How does a binder grip a surface where greasy patches lie among charged side chains? This site on precorrin-2 dehydrogenase from Gammaproteobacteria spans helices, strands and loops, and polar groups that give up water there need new partners. Our binder is a nanobody of 126 residues.

Target sequence: MTALYPLALKLTHKKVLIVGAGKVALRKLTGLLDTGAEITVVSPEILPEIQKITQIKIIERPFESEDVKGFHIIYAATNQPAVNDSVAQNIEDWQWFDDTANPQTSSFYTPAVVRVDGLVVAISTENKDPVRAKSVKQKLTDFLLGSIKS

Starting nanobody: EVQLVESGGGLVQPGGSLRLSCAASGRTSIIYLMAWFRQAPGQEREFVAGIFARGGTTLYADSVRGRFTNSRDNSKNTLYLQMNSLRAEDTAVYYCAALPVSPDFTLDSDGLYLYWGQGTLVTVSS

Predicted complex (target, then binder):
Amino acid sequence: MTALYPLALKLTHKKVLIVGAGKVALRKLTGLLDTGAEITVVSPEILPEIQKITQIKIIERPFESEDVKGFHIIYAATNQPAVNDSVAQNIEDWQWFDDTANPQTSSFYTPAVVRVDGLVVAISTENKDPVRAKSVKQKLTDFLLGSIKS
Amino acid sequence: EVQLVESGGGLVQPGGSLRLSCAASGRTSIIYLMAWFRQAPGQEREFVAGIFARGGTTLYADSVRGRFTNSRDNSKNTLYLQMNSLRAEDTAVYYCAALPVSPDFTLDSDGLYLYWGQGTLVTVSS
Repeated sequence: MTALYPLALKLTHKKVLIVGAGKVALRKLTGLLDTGAEITVVSPEILPEIQKITQIKIIERPFESEDVKGFHIIYAATNQPAVNDSVAQNIEDWQWFDDTANPQTSSFYTPAVVRVDGLVVAISTENKDPVRAKSVKQKLTDFLLGSIKS
Repeated sequence: EVQLVESGGGLVQPGGSLRLSCAASGRTSIIYLMAWFRQAPGQEREFVAGIFARGGTTLYADSVRGRFTNSRDNSKNTLYLQMNSLRAEDTAVYYCAALPVSPDFTLDSDGLYLYWGQGTLVTVSS
């Protein structure tokens, strides 16, 4: 696997599709809510925590192949591999795609990210050790929160 | 360090309206998410409404959706909760809370919030 290139993207007015509305989808959605992205979630079942969020478009039905059209970024975030594979089969080359359950089909990954003390902190093991990335994120978060309390 | 002060609580009849305010002071630029929670006697504190400091995305508990509107005036660092169509079950002490770090996936847990106001009592009674 070649090296990953880290970026900070301006997502204002960019269209983001999230296929799925469980815990994986919620984690992706939460990271996008303050970016100005135009977010659409499509799933037959919508987690109550997602229902609480305004200013996103929710389509409460199964994914359809036409749903990917016009989106800049697409997440396959269901617990059903067949649905995730269907999303992957309909992606065009110019669209950025992430399937956390099948990283070999992804064209980008989201690192462990926290926003604290005016910083955006992103930690990546290039998908080699996600447990370590999560652990380091927690330690850095605790350290930075400690500095704003003192 | 952030200080939060709620105001606007009081006695109101069922079906009435009330507007709560939360003035934030201190290092307010570190605030990522602000929220209202409420606690009735003998009950656990529950999430009411939230708003992101940037972008203005809002969240509502099912019990208040359509009746309450959360908003923020960034120039005054003030969070508002407009409460309409009030019911007896809305009676509670209302707390303003602030989160200085991005949450992972749980947005409505009171354990995430570091800064809290003292609370303002809302009583809905005929």

Both chains are numbered sequentially, without an antibody numbering scheme. All structures and changes in binding are computational predictions, unconfirmed by experiment. Each variant is compared with the parent, the best design so far, which at first is the starting nanobody.

## Valine 101

What happens when we make V101S in CDR3? The predicted effect is strongly negative. The parent's V101 packs against target V116, on a strand, whereas the serine variant has no reliable pose. Serine is smaller and polar, so it probably covers that hydrophobic side chain poorly.

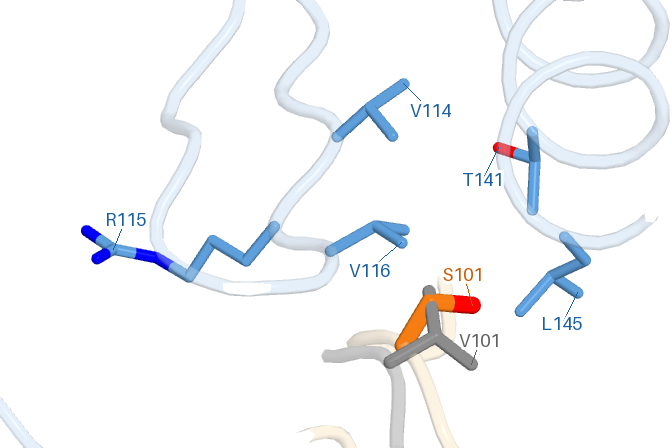
V101S near target V114, R115 and V116, with the old side chain gray, the new one orange and target residues blue. In every panel, a dashed line is a polar contact in that particular model; the text goes by what most predictions agree on, which may be fewer bonds.

## Two positions in CDR3

How does F105L+D108N fare? It is predicted to weaken binding greatly. In the parent, F105 lies against L26 and R27 of a target helix, and D108 forms a salt bridge with target K52. The mutations remove an aromatic ring and a charge together, and the variant cannot be placed confidently, so we cannot blame either alone.

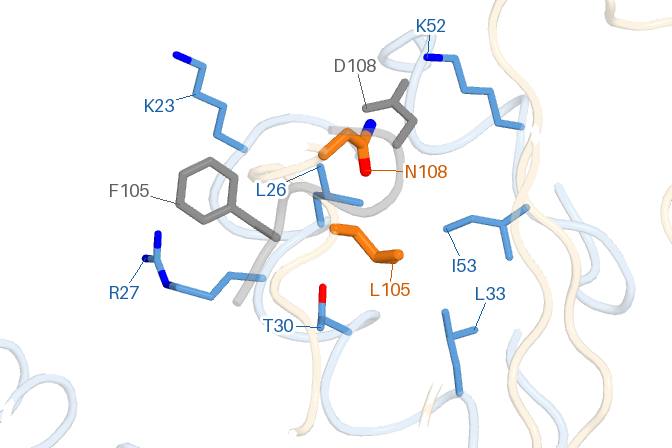
F105L+D108N beside target L26, R27 and K52.

## Proline at 102

What does S102P do in CDR3? It is predicted to be highly deleterious. S102 packs against target R115 and hydrogen bonds to its backbone through both main chain and side chain. Proline has neither an amide hydrogen nor a hydroxyl, which may explain why no convincing complex emerges.

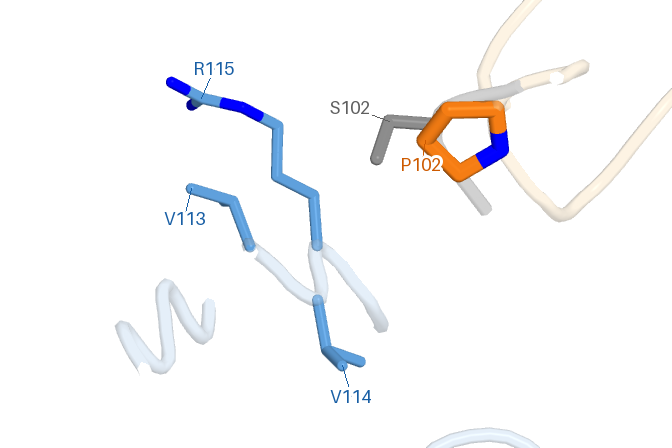
S102P alongside target V113, V114 and R115.

## Two positions in CDR1

And if we combine R27Y+Y32L? Binding is predicted to weaken sharply. The nanobody's R27 forms a salt bridge with target D117, while Y32 hydrogen bonds to target D34 and packs against D34 and R115. The replacements can supply neither that charge nor the hydroxyl at 32, but with the pose uncertain, their separate costs are unknown.

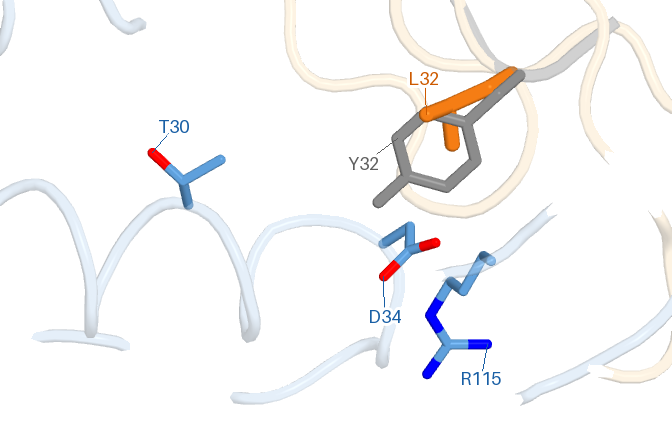
Y32L near target T30, D34 and R115, with the variant laid onto the parent's pose.

## Valine at 102

How does S102V compare with the parent? The predicted effect is negative, though less severe than with proline. Valine keeps a normal backbone amide, but replaces the hydroxyl that bonds to the backbone of target R115 with a branched hydrocarbon. No dependable pose results, and both mutations suggest that this spot suits a small hydrogen-bonding side chain.

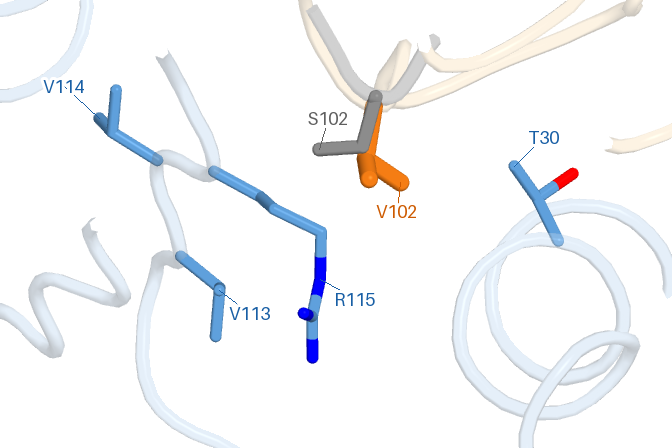
S102V near target T30, V114 and R115.

## Isoleucine at 100

What should we expect from P100I in CDR3? It is predicted to weaken binding substantially. P100 rests against I148 on a target helix. Isoleucine is hydrophobic too, yet the variant has no trustworthy placement, so proline's compact shape or its restraint on the loop may be what matters.

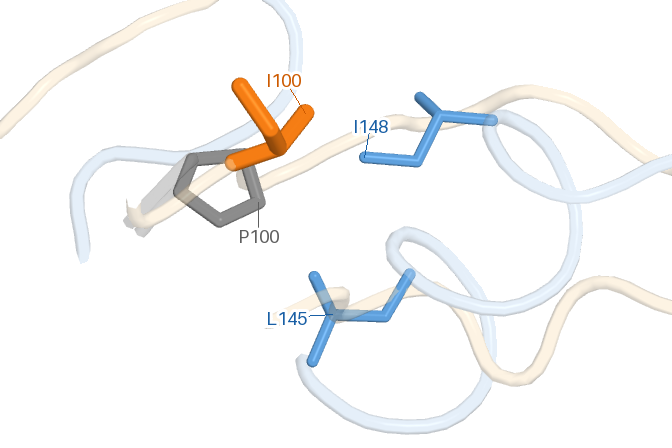
P100I near target L145 and I148, with the variant superposed on the parent's pose.

## The CDR2 threonines

What comes of T57I+T58I? The pair is predicted to be strongly deleterious. T57 touches target L33 and hydrogen bonds to its backbone, and T58 makes main-chain and side-chain hydrogen bonds with the target loop at T54 and Q55. Isoleucine keeps the branching but lacks the hydroxyl, a plausible reason why the pose becomes unreliable, although we cannot separate the two positions.

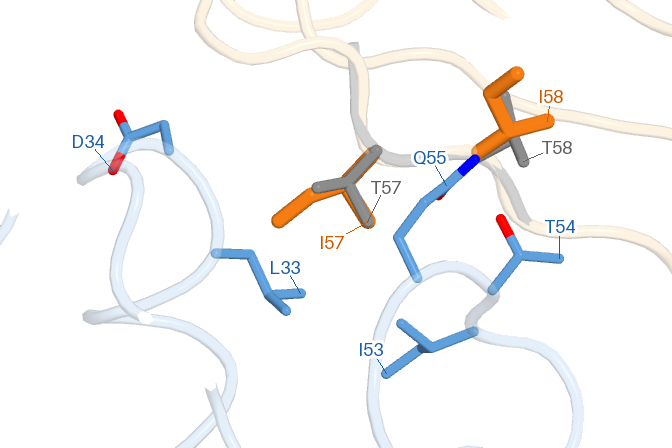
T57I+T58I near target L33, T54 and Q55, overlaid on the parent's pose.

## Tryptophan at 100

Where does P100W take us? Its predicted effect is large and negative. The proline that meets target I148 becomes the bulkiest side chain, and no credible pose is found. As with isoleucine, crowding or a loosened loop could be responsible.

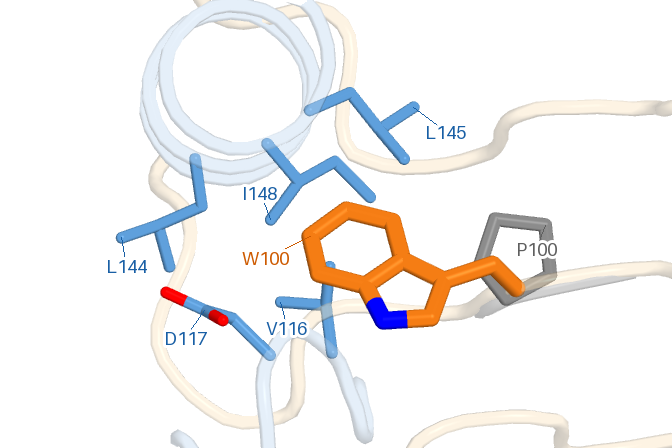
P100W near target V116, L145 and I148, laid onto the parent's pose.

## Phenylalanine at 100

What about P100F? This is also predicted to weaken binding greatly. No well-defined arrangement replaces the parent's contact with target I148. All three substitutions are larger than proline and release its backbone constraint, so we cannot tell size from rigidity, but hydrophobicity alone seems insufficient.

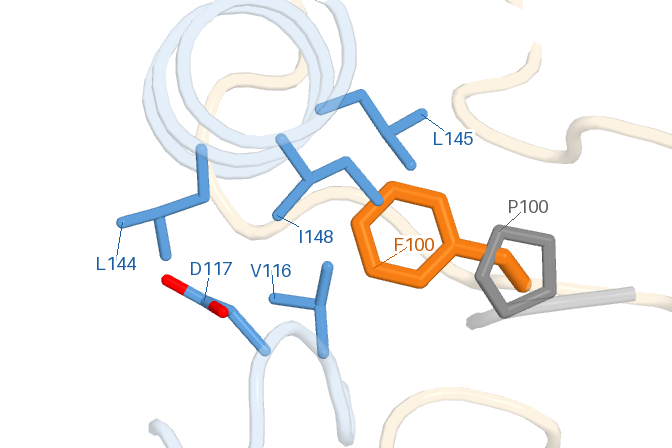
P100F near target V116, L145 and I148, superposed on the parent's pose.

## Tyrosine 32

Does Y32F in CDR1 change anything? Yes, it is predicted to be deleterious. The ring still packs against target D34 and R115, but the hydrogen bond to D34 goes with the hydroxyl. Elsewhere, the nanobody's L59 loses touch with target K52, while T106 and D108 gain packing against target E49 and K52, respectively. The missing hydrogen bond is the simplest explanation, though these shifts may contribute.

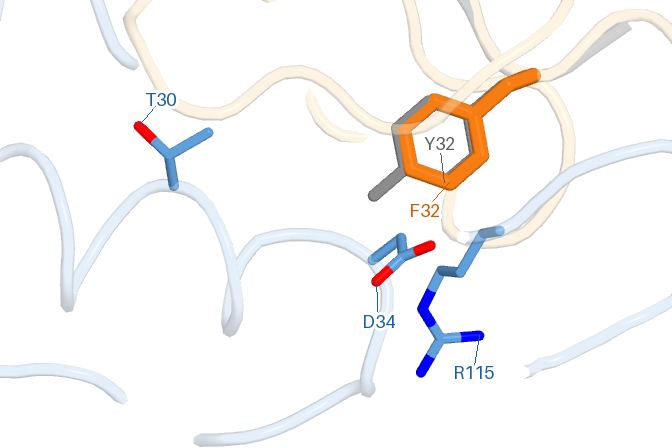
Y32F beside target T30, D34 and R115.

## Leucine 59

What follows from L59T in CDR2? The predicted effect is heavily negative. L59 packs against target K52 and I53, whereas the threonine variant cannot be positioned with confidence. Lysine has a long hydrocarbon stem, so these two target residues offer a greasy surface that a short, polar side chain probably covers poorly.

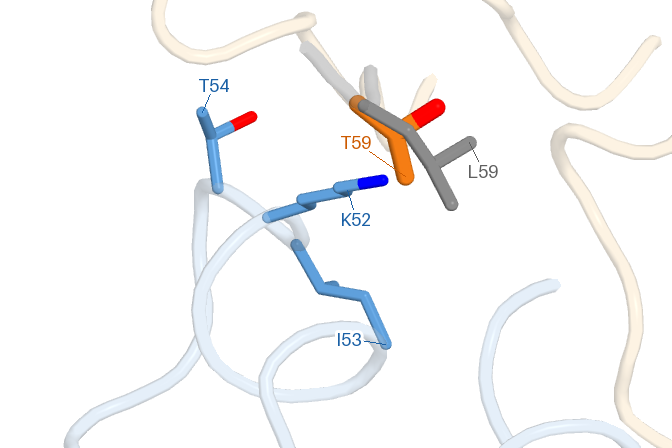
L59T next to target K52, I53 and T54.

## Two charges in CDR2

How does R54Y+L59E turn out? It is predicted to weaken binding severely. The nanobody's R54 lies close to the like charge of target R115, so tyrosine could ease repulsion, and glutamate at 59 could in principle pair with target K52. Yet the pose is unresolved. Losing leucine's packing would fit the L59T result, but R54Y is never tested alone.

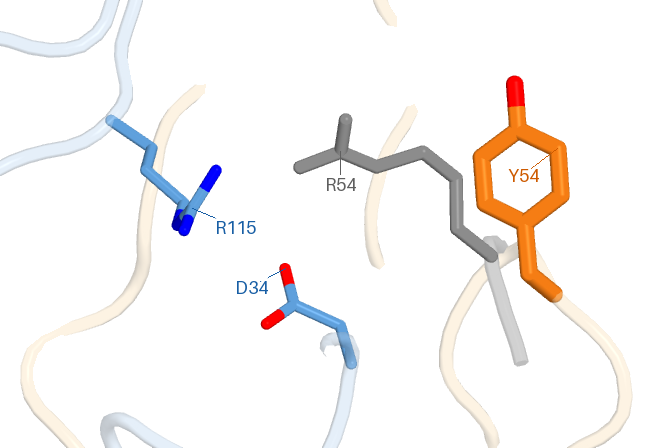
R54Y near target D34 and R115, with the variant overlaid on the parent's pose.

## Aspartate 104

What is the consequence of D104G in CDR3? It is predicted to be very deleterious. D104 forms a salt bridge with K137 on a target helix. Glycine removes the carboxylate and makes the backbone more flexible, and either change could explain the lack of a convincing pose.

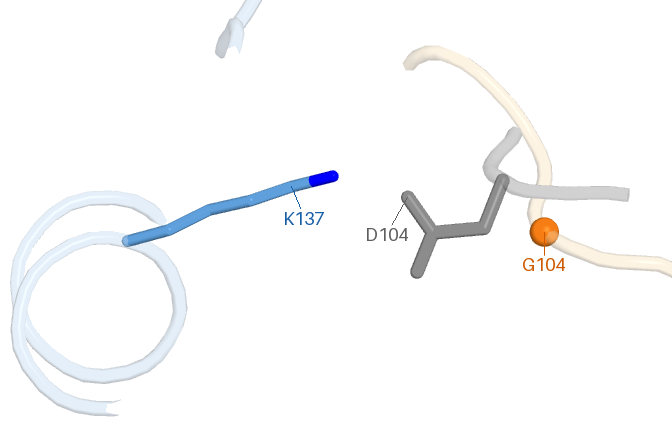
D104G opposite target K137.

## Positions 57 and 102

What do we get from T57L+S102Q? The predicted effect is negative. In the parent, the hydroxyls of T57 and S102 bond to the target backbone at L33 and R115, respectively. Leucine cannot make such a side-chain bond, and glutamine may be too long to reproduce one. The placement is uncertain, and neither mutation is isolated.

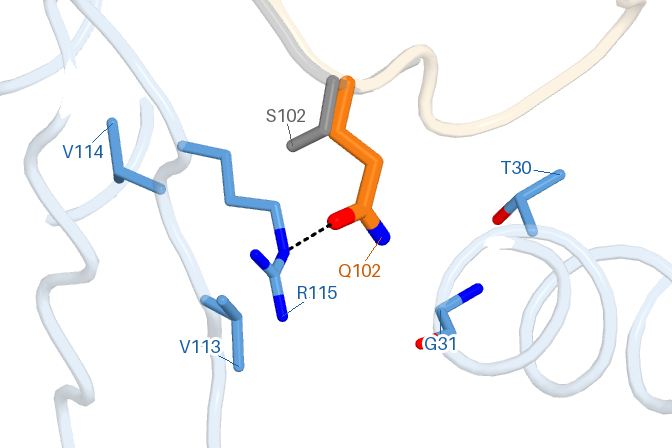
S102Q near target T30, V114 and R115.

## Aspartate 108

What does D108S bring to CDR3? It is predicted to strengthen binding, and the variant becomes the parent. The salt bridge with target K52 gives way to packing against that lysine, and S108 hydrogen bonds to target E49 through both side chain and backbone. The nanobody's T106 and the backbone of L107 also gain hydrogen bonds to E49.

Why might giving up a salt bridge help? The aspartate probably repelled E49 even as it attracted K52, whereas a neutral hydroxyl lets the loop settle against the glutamate.

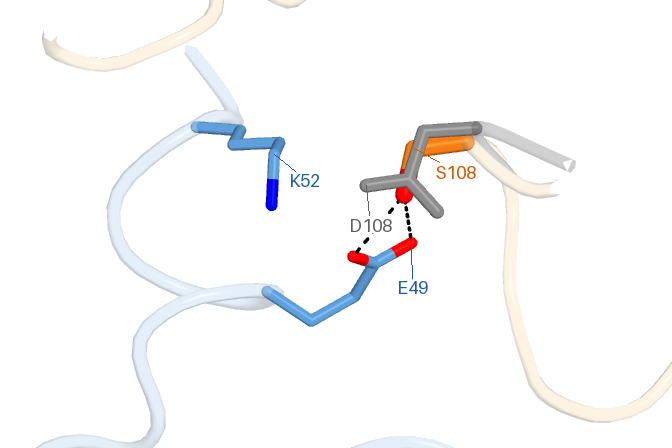
D108S beside target E49 and K52.

## Threonine 106

With D108S in place, what does T106Y do in CDR3? The predicted effect is positive, so this mutation is carried forward too. Threonine's hydrogen bond to target E49 is exchanged for packing against L26 and E49. The broad ring probably reaches hydrophobic surface that threonine cannot, while E49 still has other partners in the loop.

Elsewhere, the nanobody's T57 and P103 pick up packing against target L33 and T30, respectively, and G55 loses a backbone hydrogen bond to target D34.

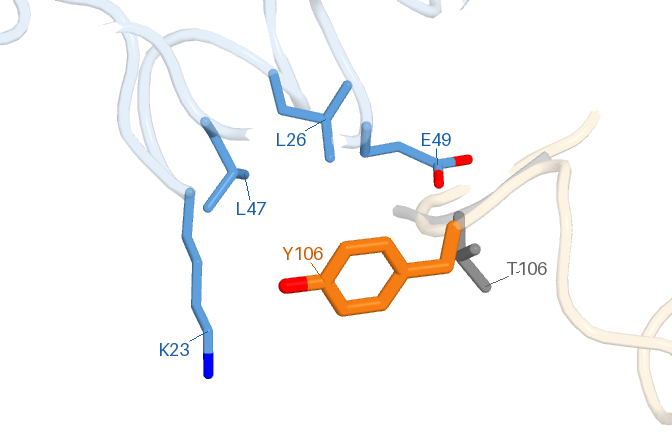
T106Y among target K23, L26, L47 and E49.

## Positions 55 and 105

How does G55S+F105G fare on this parent? It is predicted to be beneficial, and both mutations are kept. In CDR2, G55 has no consistent target contact, but S55 hydrogen bonds to the backbone of target L33, packs against D34, and bonds to D34 through side chain and backbone. Its neighbor R54 gains packing and a backbone hydrogen bond to D34 as well.

In CDR3, F105 lies against target K23 and R27 in this parent, while G105 only grazes L26 and T30. Y106 now reaches target L47, although the packing that T57 and P103 had picked up disappears. The serine's hydrogen bonds may outweigh the lost ring, or glycine may help CDR3 settle, and the pair cannot tell us which.

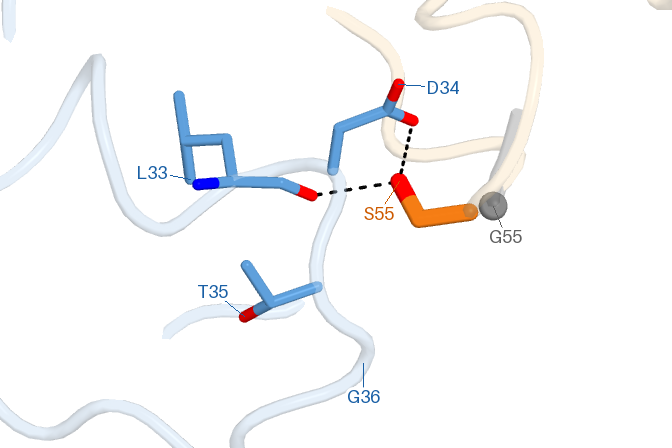
G55S near target L33, D34 and G36.

## The resulting nanobody

The best design overall carries G55S+F105G+T106Y+D108S. It is predicted to bind far better than the starting nanobody, and its interface is modelled with confidence.

Final sequence: EVQLVESGGGLVQPGGSLRLSCAASGRTSIIYLMAWFRQAPGQEREFVAGIFARSGTTLYADSVRGRFTNSRDNSKNTLYLQMNSLRAEDTAVYYCAALPVSPDGYLSSDGLYLYWGQGTLVTVSS

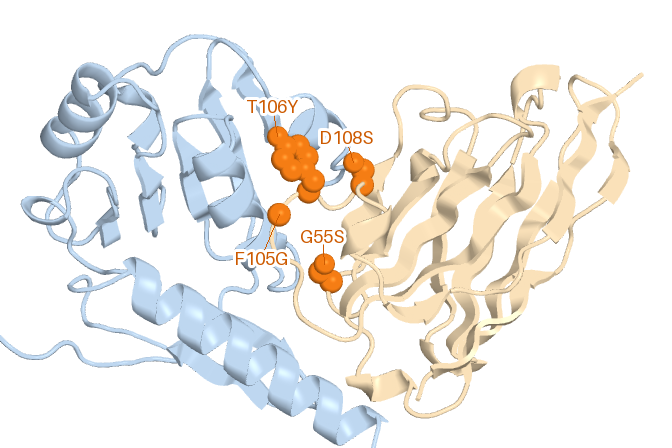
The whole final complex, with the target pale blue, the nanobody pale orange and side chains that differ from the start as orange spheres.

So what does this target want from a binder? The predictions favor small hydroxyl side chains where the nanobody meets target backbone or carboxylates: S102 at R115, S108 at E49 and, on the evidence of paired mutations, S55 and T57 around L33 and D34, and T58 at T54 and Q55. They favor hydrophobic cover from V101 on target V116, L59 on K52 and I53, and an aromatic Y106 on L26 and L47. The nanobody's D104 and R27 keep their salt bridges to target K137 and D117, though R27 is never changed alone.

Proline is favored at 100 and tyrosine at 32, even though the final model no longer shows the former's contact with target I148 or the latter's hydrogen bond to D34. The predictions argue against larger hydrophobic residues at 100, proline or valine at 102, small polar replacements at 59 and 101, and glycine at 104. They also disfavor aspartate at 108, where the lysine that offers a salt bridge has a glutamate for a neighbor.